The target was the anti-CBASS protein Acb1 from Straboviridae.

Target sequence: MNGTYAAVKFSDRCVADIVAIQESLNLAYPVSPDKLHSTVVYSKGKEIPFVPLSVEKILATKAWLEVFNTHDSNVLVLRFDSEYLQSRHDYGTILGANYDFDEYLPHITLSYDVGAVTYEGVYDINIEMNYEYTEAIHKPLTEATHDNERIYI

Starting minibinder sequence: NLAGMNLSVEEQREIIIALVIEFIELAAENASDEELEELQELIDQLHVAIKRAIKRTGSKKDKKKIKKYKKAAEDLMLAVAEYMAEKAAQ

Structure prediction before any mutation:
Amino acid sequence: MNGTYAAVKFSDRCVADIVAIQESLNLAYPVSPDKLHSTVVYSKGKEIPFVPLSVEKILATKAWLEVFNTHDSNVLVLRFDSEYLQSRHDYGTILGANYDFDEYLPHITLSYDVGAVTYEGVYDINIEMNYEYTEAIHKPLTEATHDNERIYI
Amino acid sequence: NLAGMNLSVEEQREIIIALVIEFIELAAENASDEELEELQELIDQLHVAIKRAIKRTGSKKDKKKIKKYKKAAEDLMLAVAEYMAEKAAQ
């Protein structure tokens, strides 16, 4: 059973600003610059005909830290509000996307494992996307491939 | 003529999906500008019908849904236009 993933990537300037935040927090396991992204659609087990748009756009000018408590680990994210990403997520829902969570919350994962540490911070930062992309999701055959799925958070 | 039809909420969604799939198929087949322009006309007709549906719908829940369909039709219009512009630049 295959699925559809869609996400956005950021301008080089935006990536540099995000990396500066990661460095200021002294994270043990920071997400590398080339893997920074924001999920739009994560439709496990249900493929949809999602057509990406090639748009350069400032999505937000303010962001804050949150920790998402998952079954595997505590994930540190940079959260922001974006009507544009919400509308793109809704586009995926219209096309039939599944979504495992109650609410779509635009975010950028800064680290997939911060242990038990809590984080607070608010940043004036231009969250600037340069493109949107899609990928096919192939259902993992074993639990050993489960760890690859958290990059979609 | 799609623009003159009183589409239900579910019919609007079904047509959005059908037109998205048609675009994907036309792009995969390297369809002519004429075929893509026919698709653009259908998307325009759907967009008109959706705008009318917003005005006639009394349910706030349904209006919110139909406004999302309007945005989806607009996104599809942009995707087709981007594809045609990229094709012309080749």
């Amino acid at each position: 059973m295959n699925g559809t993933y869609a996400a956005v990537k950021f301008s080089d300037r935006c990536v540099a600003d995000i990396v500066a935040i990661q460095e200021s927090l002294n994270l043990a396991y920071p997400v590398s610059p080339d893997k920074l992204h924001s999920t739009v659609v994560y439709s496990k087990g249900k493929e949809i005909p999602f057509v990406p748009l090639s748009v350069e756009k400032i999505l937000a000018t303010k962001a804050w830290l949150e920790v998402f408590n998952t079954h595997d680990s505590n994930v540190l994210v940079l959260r922001f509000d974006s009507e544009y990403l919400q509308s793109r997520h809704d586009y995926g829902t219209i096309l039939g996307a599944n979504y495992d969570f109650d609410e779509y919350l635009p975010h950028i994962t800064l680290s997939y494992d911060v242990g038990a540490v809590t984080y607070e911070g608010v940043y004036d930062i231009n969250i600037e996307m340069n493109y949107e992309y899609t990928e096919a999701i192939h259902k993992p055959l074993t639990e050993a491939t489960h760890d690859n799925e958290r990059i979609y958070i | 003529n799609l623009a003159g039809m009183n589409l239900s909420v579910e019919e609007q969604r079904e047509i959005i999906i059908a037109l998205v799939i048609e675009f994907i198929e036309l792009a995969a087949e390297n369809a002519s500008d004429e075929e893509l322009e026919e698709l653009q006309e259908l998307i325009d007709q759907l967009h008109v019908a959706i705008k009318r549906a917003i005005k006639r719908t009394g349910s706030k829940k349904d209006k919110k849904k139909i406004k999302k369909y309007k945005k989806a039709a607009e996104d599809l219009m942009l995707a087709v236009a981007e594809y045609m512009a990229e094709k012309a630049a080749q």

All structures and outcomes were computational predictions, and none was confirmed by experiment.

The first variant combined Glu25Gln/Leu42Ile, in helices 1 and 2 of the binder. Neither original residue made steady contact with the target. The variant scored far below the starting design, which remained the baseline. No reliable binding pose was obtained, and the contacts offered no explanation for so large a response to two conservative substitutions.

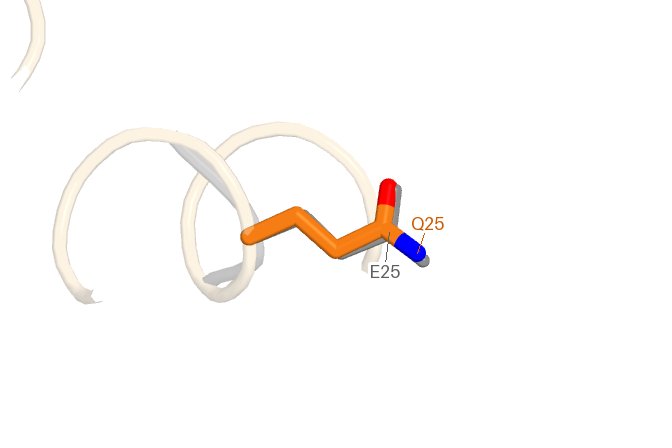
Glu25Gln overlaid on the baseline pose, with the old side chain gray and the new one orange; target residues, blue in other close-ups, are too distant to appear. Only one of the repeated predictions is pictured each time, with dashes for its possible hydrogen bonds; the text counts only contacts that most of the models share.

Ile17Leu altered a helix 1 residue that packed against target Leu95. It was predicted to destabilize the complex severely, and the binder could no longer be placed with confidence. Leucine matches isoleucine in size and hydrophobicity but branches farther from the backbone, so this contact may depend on side-chain shape.

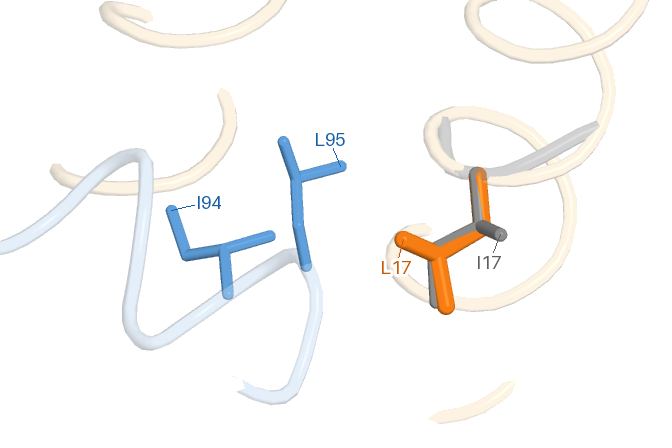
Ile17Leu superimposed on the baseline pose, with target Ile94 and Leu95.

In Val20Glu/Leu78Val, the helix 1 valine had rested against target Pro49 and Leu95, while the helix 3 leucine had only grazed target Leu53. Predicted binding was greatly reduced, and the new contacts could not be assigned. Burying a carboxylate between nonpolar residues would probably be costly, although the shorter, less helix-favoring valine at position 78 could also have contributed.

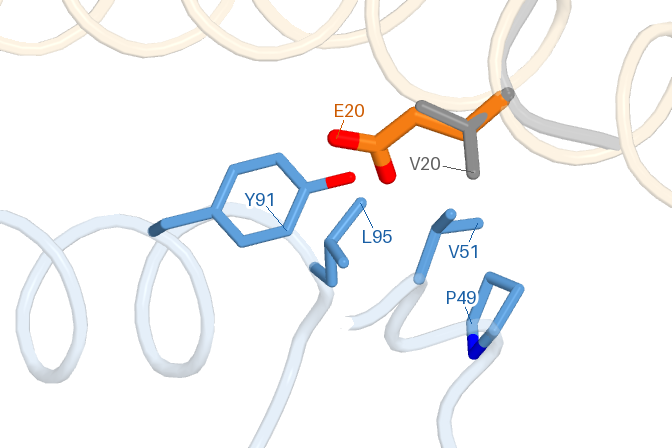
Val20Glu overlaid on the baseline pose, with target Pro49, Val51, Tyr91 and Leu95.

Ala79Pro replaced a helix 3 residue in light contact with target Val51 and Leu53. The variant was expected to be a much weaker binder and had no well-defined pose. Proline lacks the backbone amide hydrogen needed for helical hydrogen bonding and probably distorted helix 3 where it faced the target.

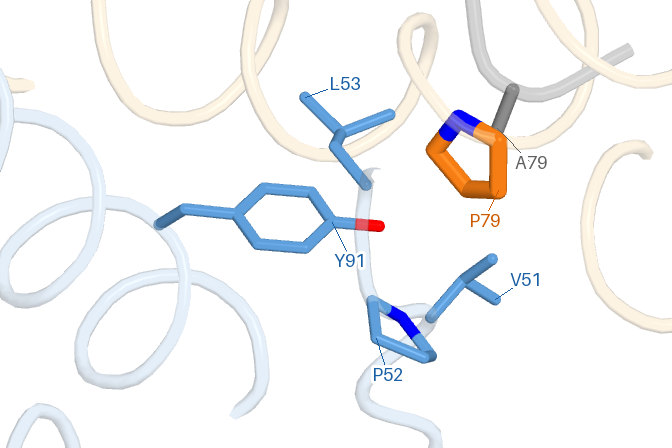
Ala79Pro placed on the baseline pose, with target Val51, Pro52, Leu53 and Tyr91.

Phe23Asn/Leu78Ile changed the helix 1 aromatic residue that lay against Val51 in a target loop, together with the leucine that brushed target Leu53. This was a far poorer predicted binder, whose position on the target was uncertain. A small, polar asparagine would likely cover Val51 less well than a phenyl ring, but its effect could not be separated from that of Leu78Ile.

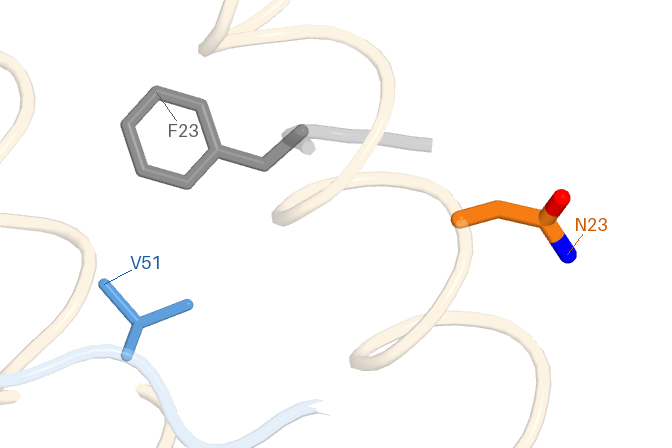
Phe23Asn superimposed on the baseline pose, beside target Val51.

Ile15Met affected a helix 1 position with no persistent target contact. The variant scored well below the baseline, by a large margin, and yielded no dependable model of the complex. The interface contacts did not account for this result, though a change in the binder's internal packing was one possibility.

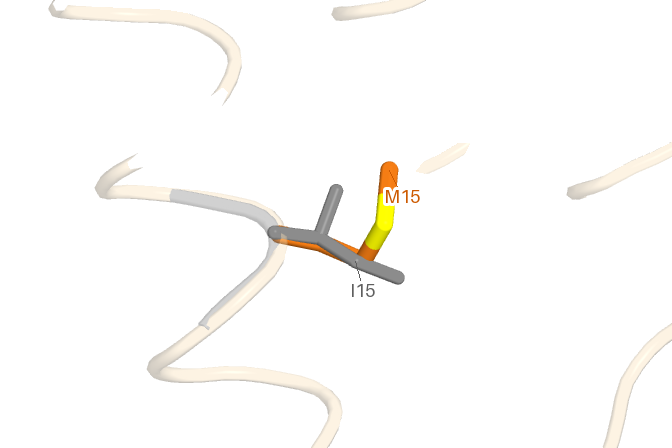
Ile15Met overlaid on the baseline pose, with no target residue near enough to be drawn.

Val20Ile/Ala72Phe enlarged two binder residues: Val20, which touched target Pro49 and Leu95, and Ala72 in helix 3, which sat against target Tyr91. The pair was predicted to destabilize the complex strongly. No convincing bound arrangement emerged. Both positions stayed hydrophobic, suggesting that one or both lacked room for the added bulk.

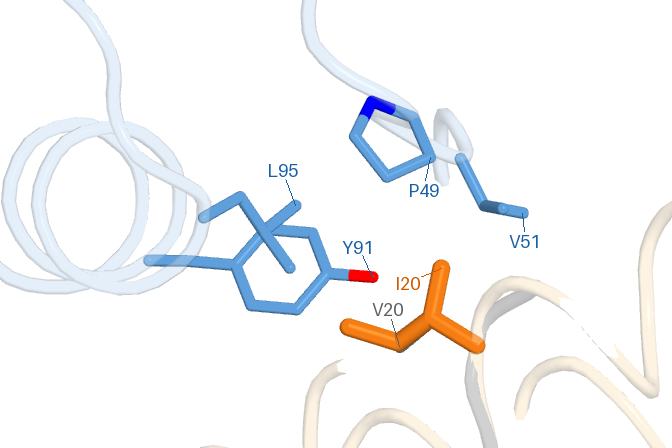
Val20Ile placed on the baseline pose, with target Pro49, Val51, Tyr91 and Leu95.

Leu42Asp introduced a negative charge in helix 2, where the leucine had no steady contact with the target. Predicted binding was improved, and this variant became the baseline. Asp42 did not engage the target either, but binder Glu82 gained packing against target Ser54. The benefit was presumably indirect, perhaps a small adjustment of the binder's helices, although the contacts did not reveal a mechanism.

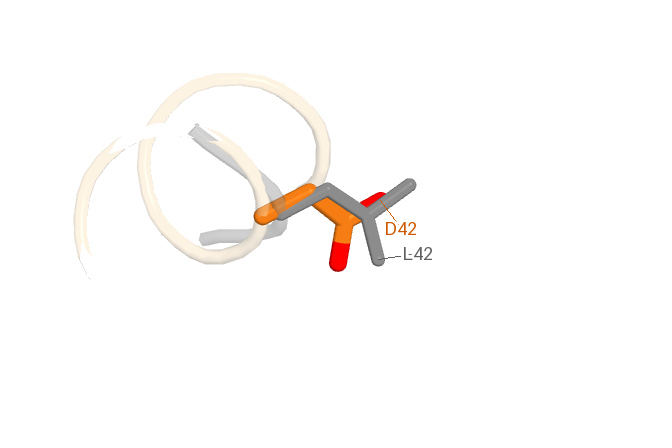
Leu42Asp, with no target residue close enough to be shown.

On the Asp42 baseline, Tyr69Trp/Ala79Thr changed two helix 3 residues. The tyrosine had packed against target Ile94, and the alanine had lightly touched target Val51 and Leu53. A much weaker binder was expected, and its pose could not be established. The larger indole may have fitted poorly against Ile94, or the β-branched threonine may have disturbed the helix, as proposed for proline at the same position.

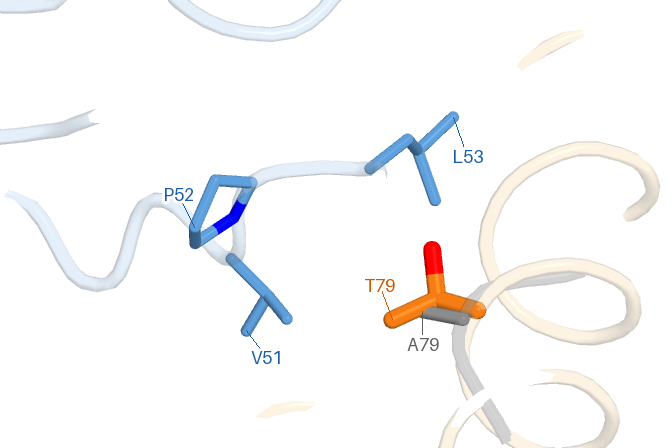
Ala79Thr overlaid on the baseline pose, with target Val51, Pro52 and Leu53.

Val20Met/Glu82Gln replaced the valine adjoining target Pro49 and Leu95, along with the helix 3 glutamate that packed against target Ser54 and hydrogen-bonded to its backbone. Predicted binding was sharply reduced, leaving no trustworthy picture of the interface. Methionine, like glutamate and isoleucine, is larger than valine, so the result was consistent with a tight space at position 20. Each of those replacements had come with a second substitution, however, which kept this inference tentative.

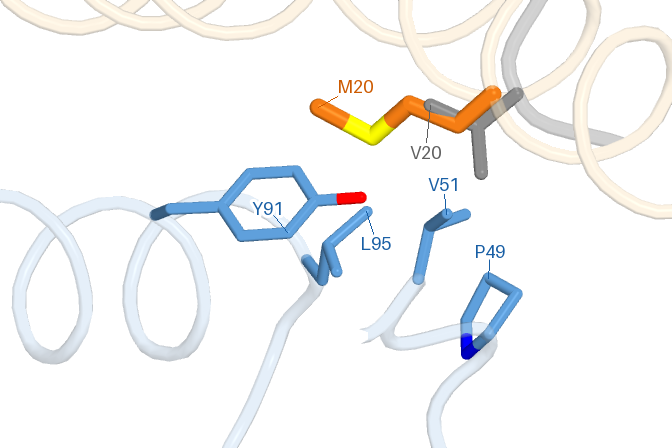
Val20Met with target Pro49, Val51, Tyr91 and Leu95.

Phe23Trp enlarged the binder's aromatic side chain at its contact with target Val51. The variant scored far below the baseline. Trp23 still reached Val51, but the hydrogen bond between binder Glu82 and the backbone of target Ser54 disappeared. The bigger ring may have shifted the binder against this loop, preserving the local contact at the expense of one farther along.

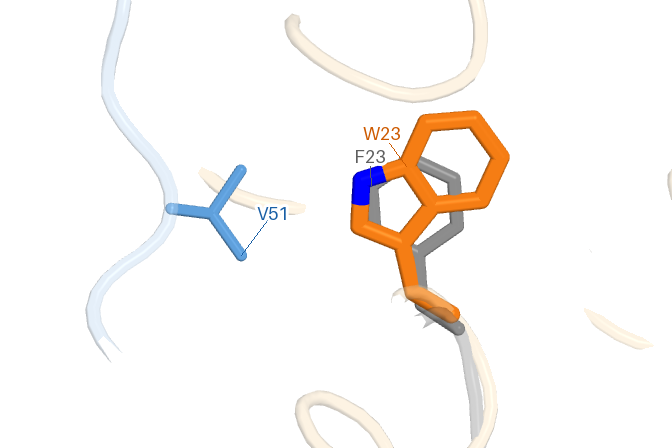
Phe23Trp beside target Val51.

Asp75Glu/Glu82Arg altered two acidic residues of helix 3. In the baseline, Asp75 formed a salt bridge with target Arg88 and packed against target Leu53 and Tyr91, while Glu82 made its hydrogen bond and packing contact with target Ser54. The combination was predicted to destabilize the complex greatly. Glu75 kept the salt bridge and added a hydrogen bond to target Ser87, but lost the aspartate's packing. Arg82 retained only the backbone hydrogen bond, and binder Ala72 no longer rested on Tyr91. The longer side chains may have held helix 3 away from the surface, a cost that the extra hydrogen bond apparently did not offset.

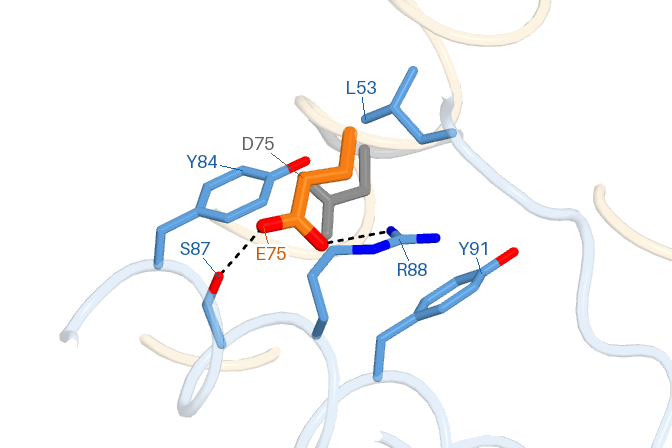
Asp75Glu with target Leu53, Tyr84, Ser87, Arg88 and Tyr91.

Ile16Tyr placed an aromatic residue in helix 1, where isoleucine had made marginal contact with target Ile94. The result was a much poorer predicted binder, which could not be reliably positioned. A long, rigid ring with a polar tip may have been hard to accommodate between the binder and the target helix.

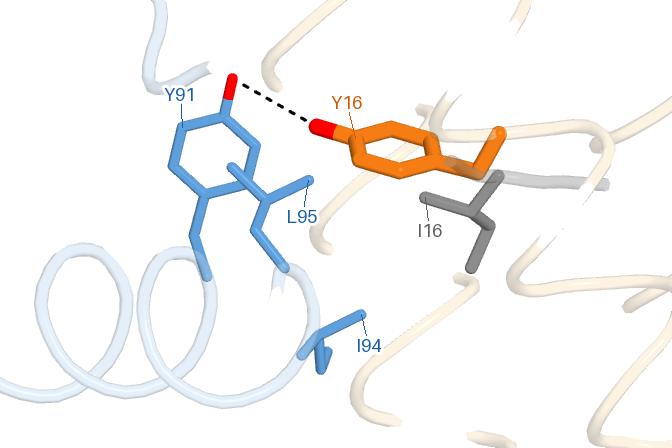
Ile16Tyr with target Tyr91, Ile94 and Leu95.

Lys68Glu/Glu82Gln reversed the charge of the helix 3 lysine that packed against target Asp90 and formed a salt bridge with it, and neutralized the glutamate at target Ser54. Predicted binding was reduced. Gln82 preserved both the hydrogen bond and the packing at Ser54, whereas Glu68 brought a negative charge close to Asp90. The exchange of attraction for repulsion was therefore the likelier cause.

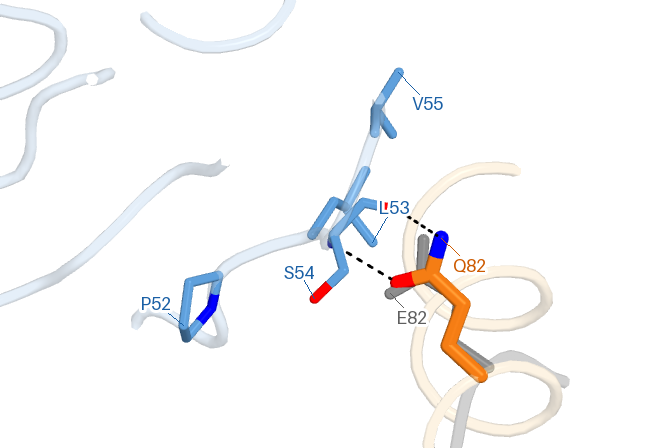
Glu82Gln with target Pro52, Leu53, Ser54 and Val55.

Ile16Ala/Ala72Met shortened the binder residue that skimmed target Ile94 and lengthened the one set against target Tyr91. This variant was expected to be a far weaker binder, and no credible pose was found. Methionine, like phenylalanine earlier, may have crowded Tyr91, but the loss of hydrophobic bulk at position 16 was also a plausible cause.

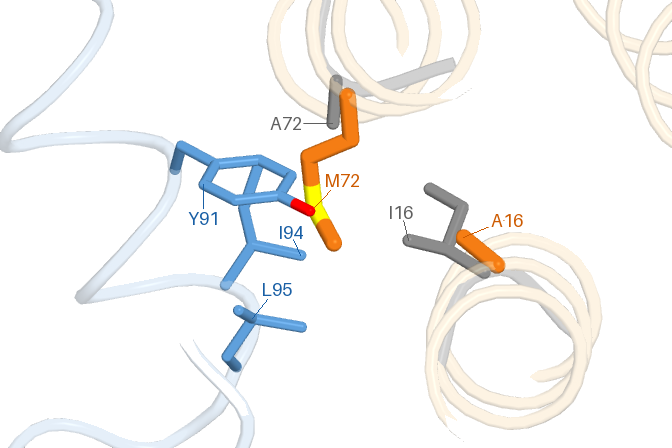
Ile16Ala/Ala72Met superimposed on the baseline pose, with target Tyr91, Ile94 and Leu95.

Lys65Ile/Glu82Gln changed a helix 3 lysine without steady target contact, together with the glutamate that engaged target Ser54. The variant scored above the baseline, and both substitutions were retained. Ile65 made no lasting contact with the target, and Gln82 kept the backbone hydrogen bond and packing at Ser54, indicating that these did not need a negative charge. The contacts at these two positions did not explain the gain, and neither substitution had been tested alone.

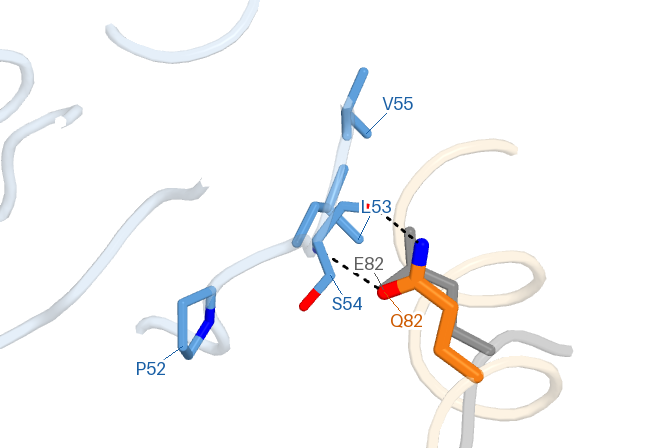
Glu82Gln beside target loop residues Pro52, Leu53, Ser54 and Val55.

The best design overall was Leu42Asp/Lys65Ile/Glu82Gln, a better predicted binder than the starting sequence. Its interface was modelled with confidence, and binder Ile16 and Leu78, formerly marginal contacts, packed against target Ile94 and Leu53, respectively.

Final sequence: NLAGMNLSVEEQREIIIALVIEFIELAAENASDEELEELQEDIDQLHVAIKRAIKRTGSKKDKKIIKKYKKAAEDLMLAVAQYMAEKAAQ

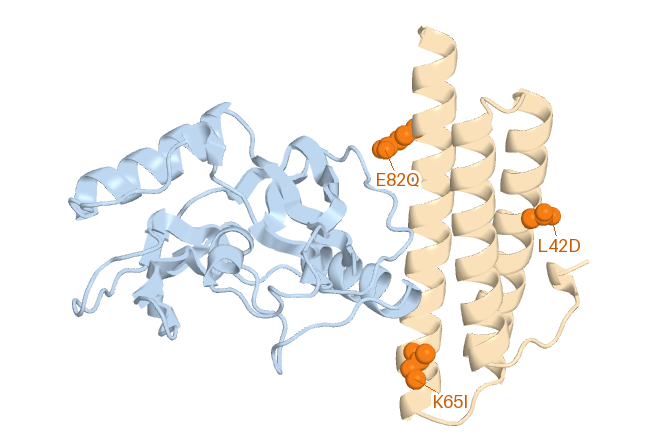
The final complex, with the target pale blue, the binder pale orange and the side chains changed by Leu42Asp/Lys65Ile/Glu82Gln as orange spheres.

Overall, the predictions favored two binder helices fitted closely against the target's Pro49 to Ser54 loop and the helix bearing Arg88 to Leu95. On helix 1, Ile16, Ile17, Val20, Ile21, Phe23 and Ile24 supplied a hydrophobic face for target Pro49, Val51, Ile94 and Leu95, while Arg13 hydrogen-bonded to the Ile94 backbone. Shape appeared to matter here, since single substitutions favored isoleucine over tyrosine at position 16, isoleucine over leucine at 17 and phenylalanine over tryptophan at 23.

On helix 3, the favored arrangement paired a positive Lys68 with target Asp90 and a short, acidic Asp75 with target Arg88. Binder Tyr69 and Leu78 covered target Ile94 and Leu53, alanines occupied positions 72 and 79, and either glutamate or glutamine at 82 hydrogen-bonded to target Ser54. The predictions argued against proline at 79 and, on the less direct evidence of paired substitutions, against added bulk at 20, 69 or 72, polar residues at 20 or 23, a longer side chain at 75 and a negative charge at 68. Both predicted gains preserved the existing contacts and included a substitution outside the interface, but other changes there sharply reduced predicted binding, so such positions could not be assumed free to vary.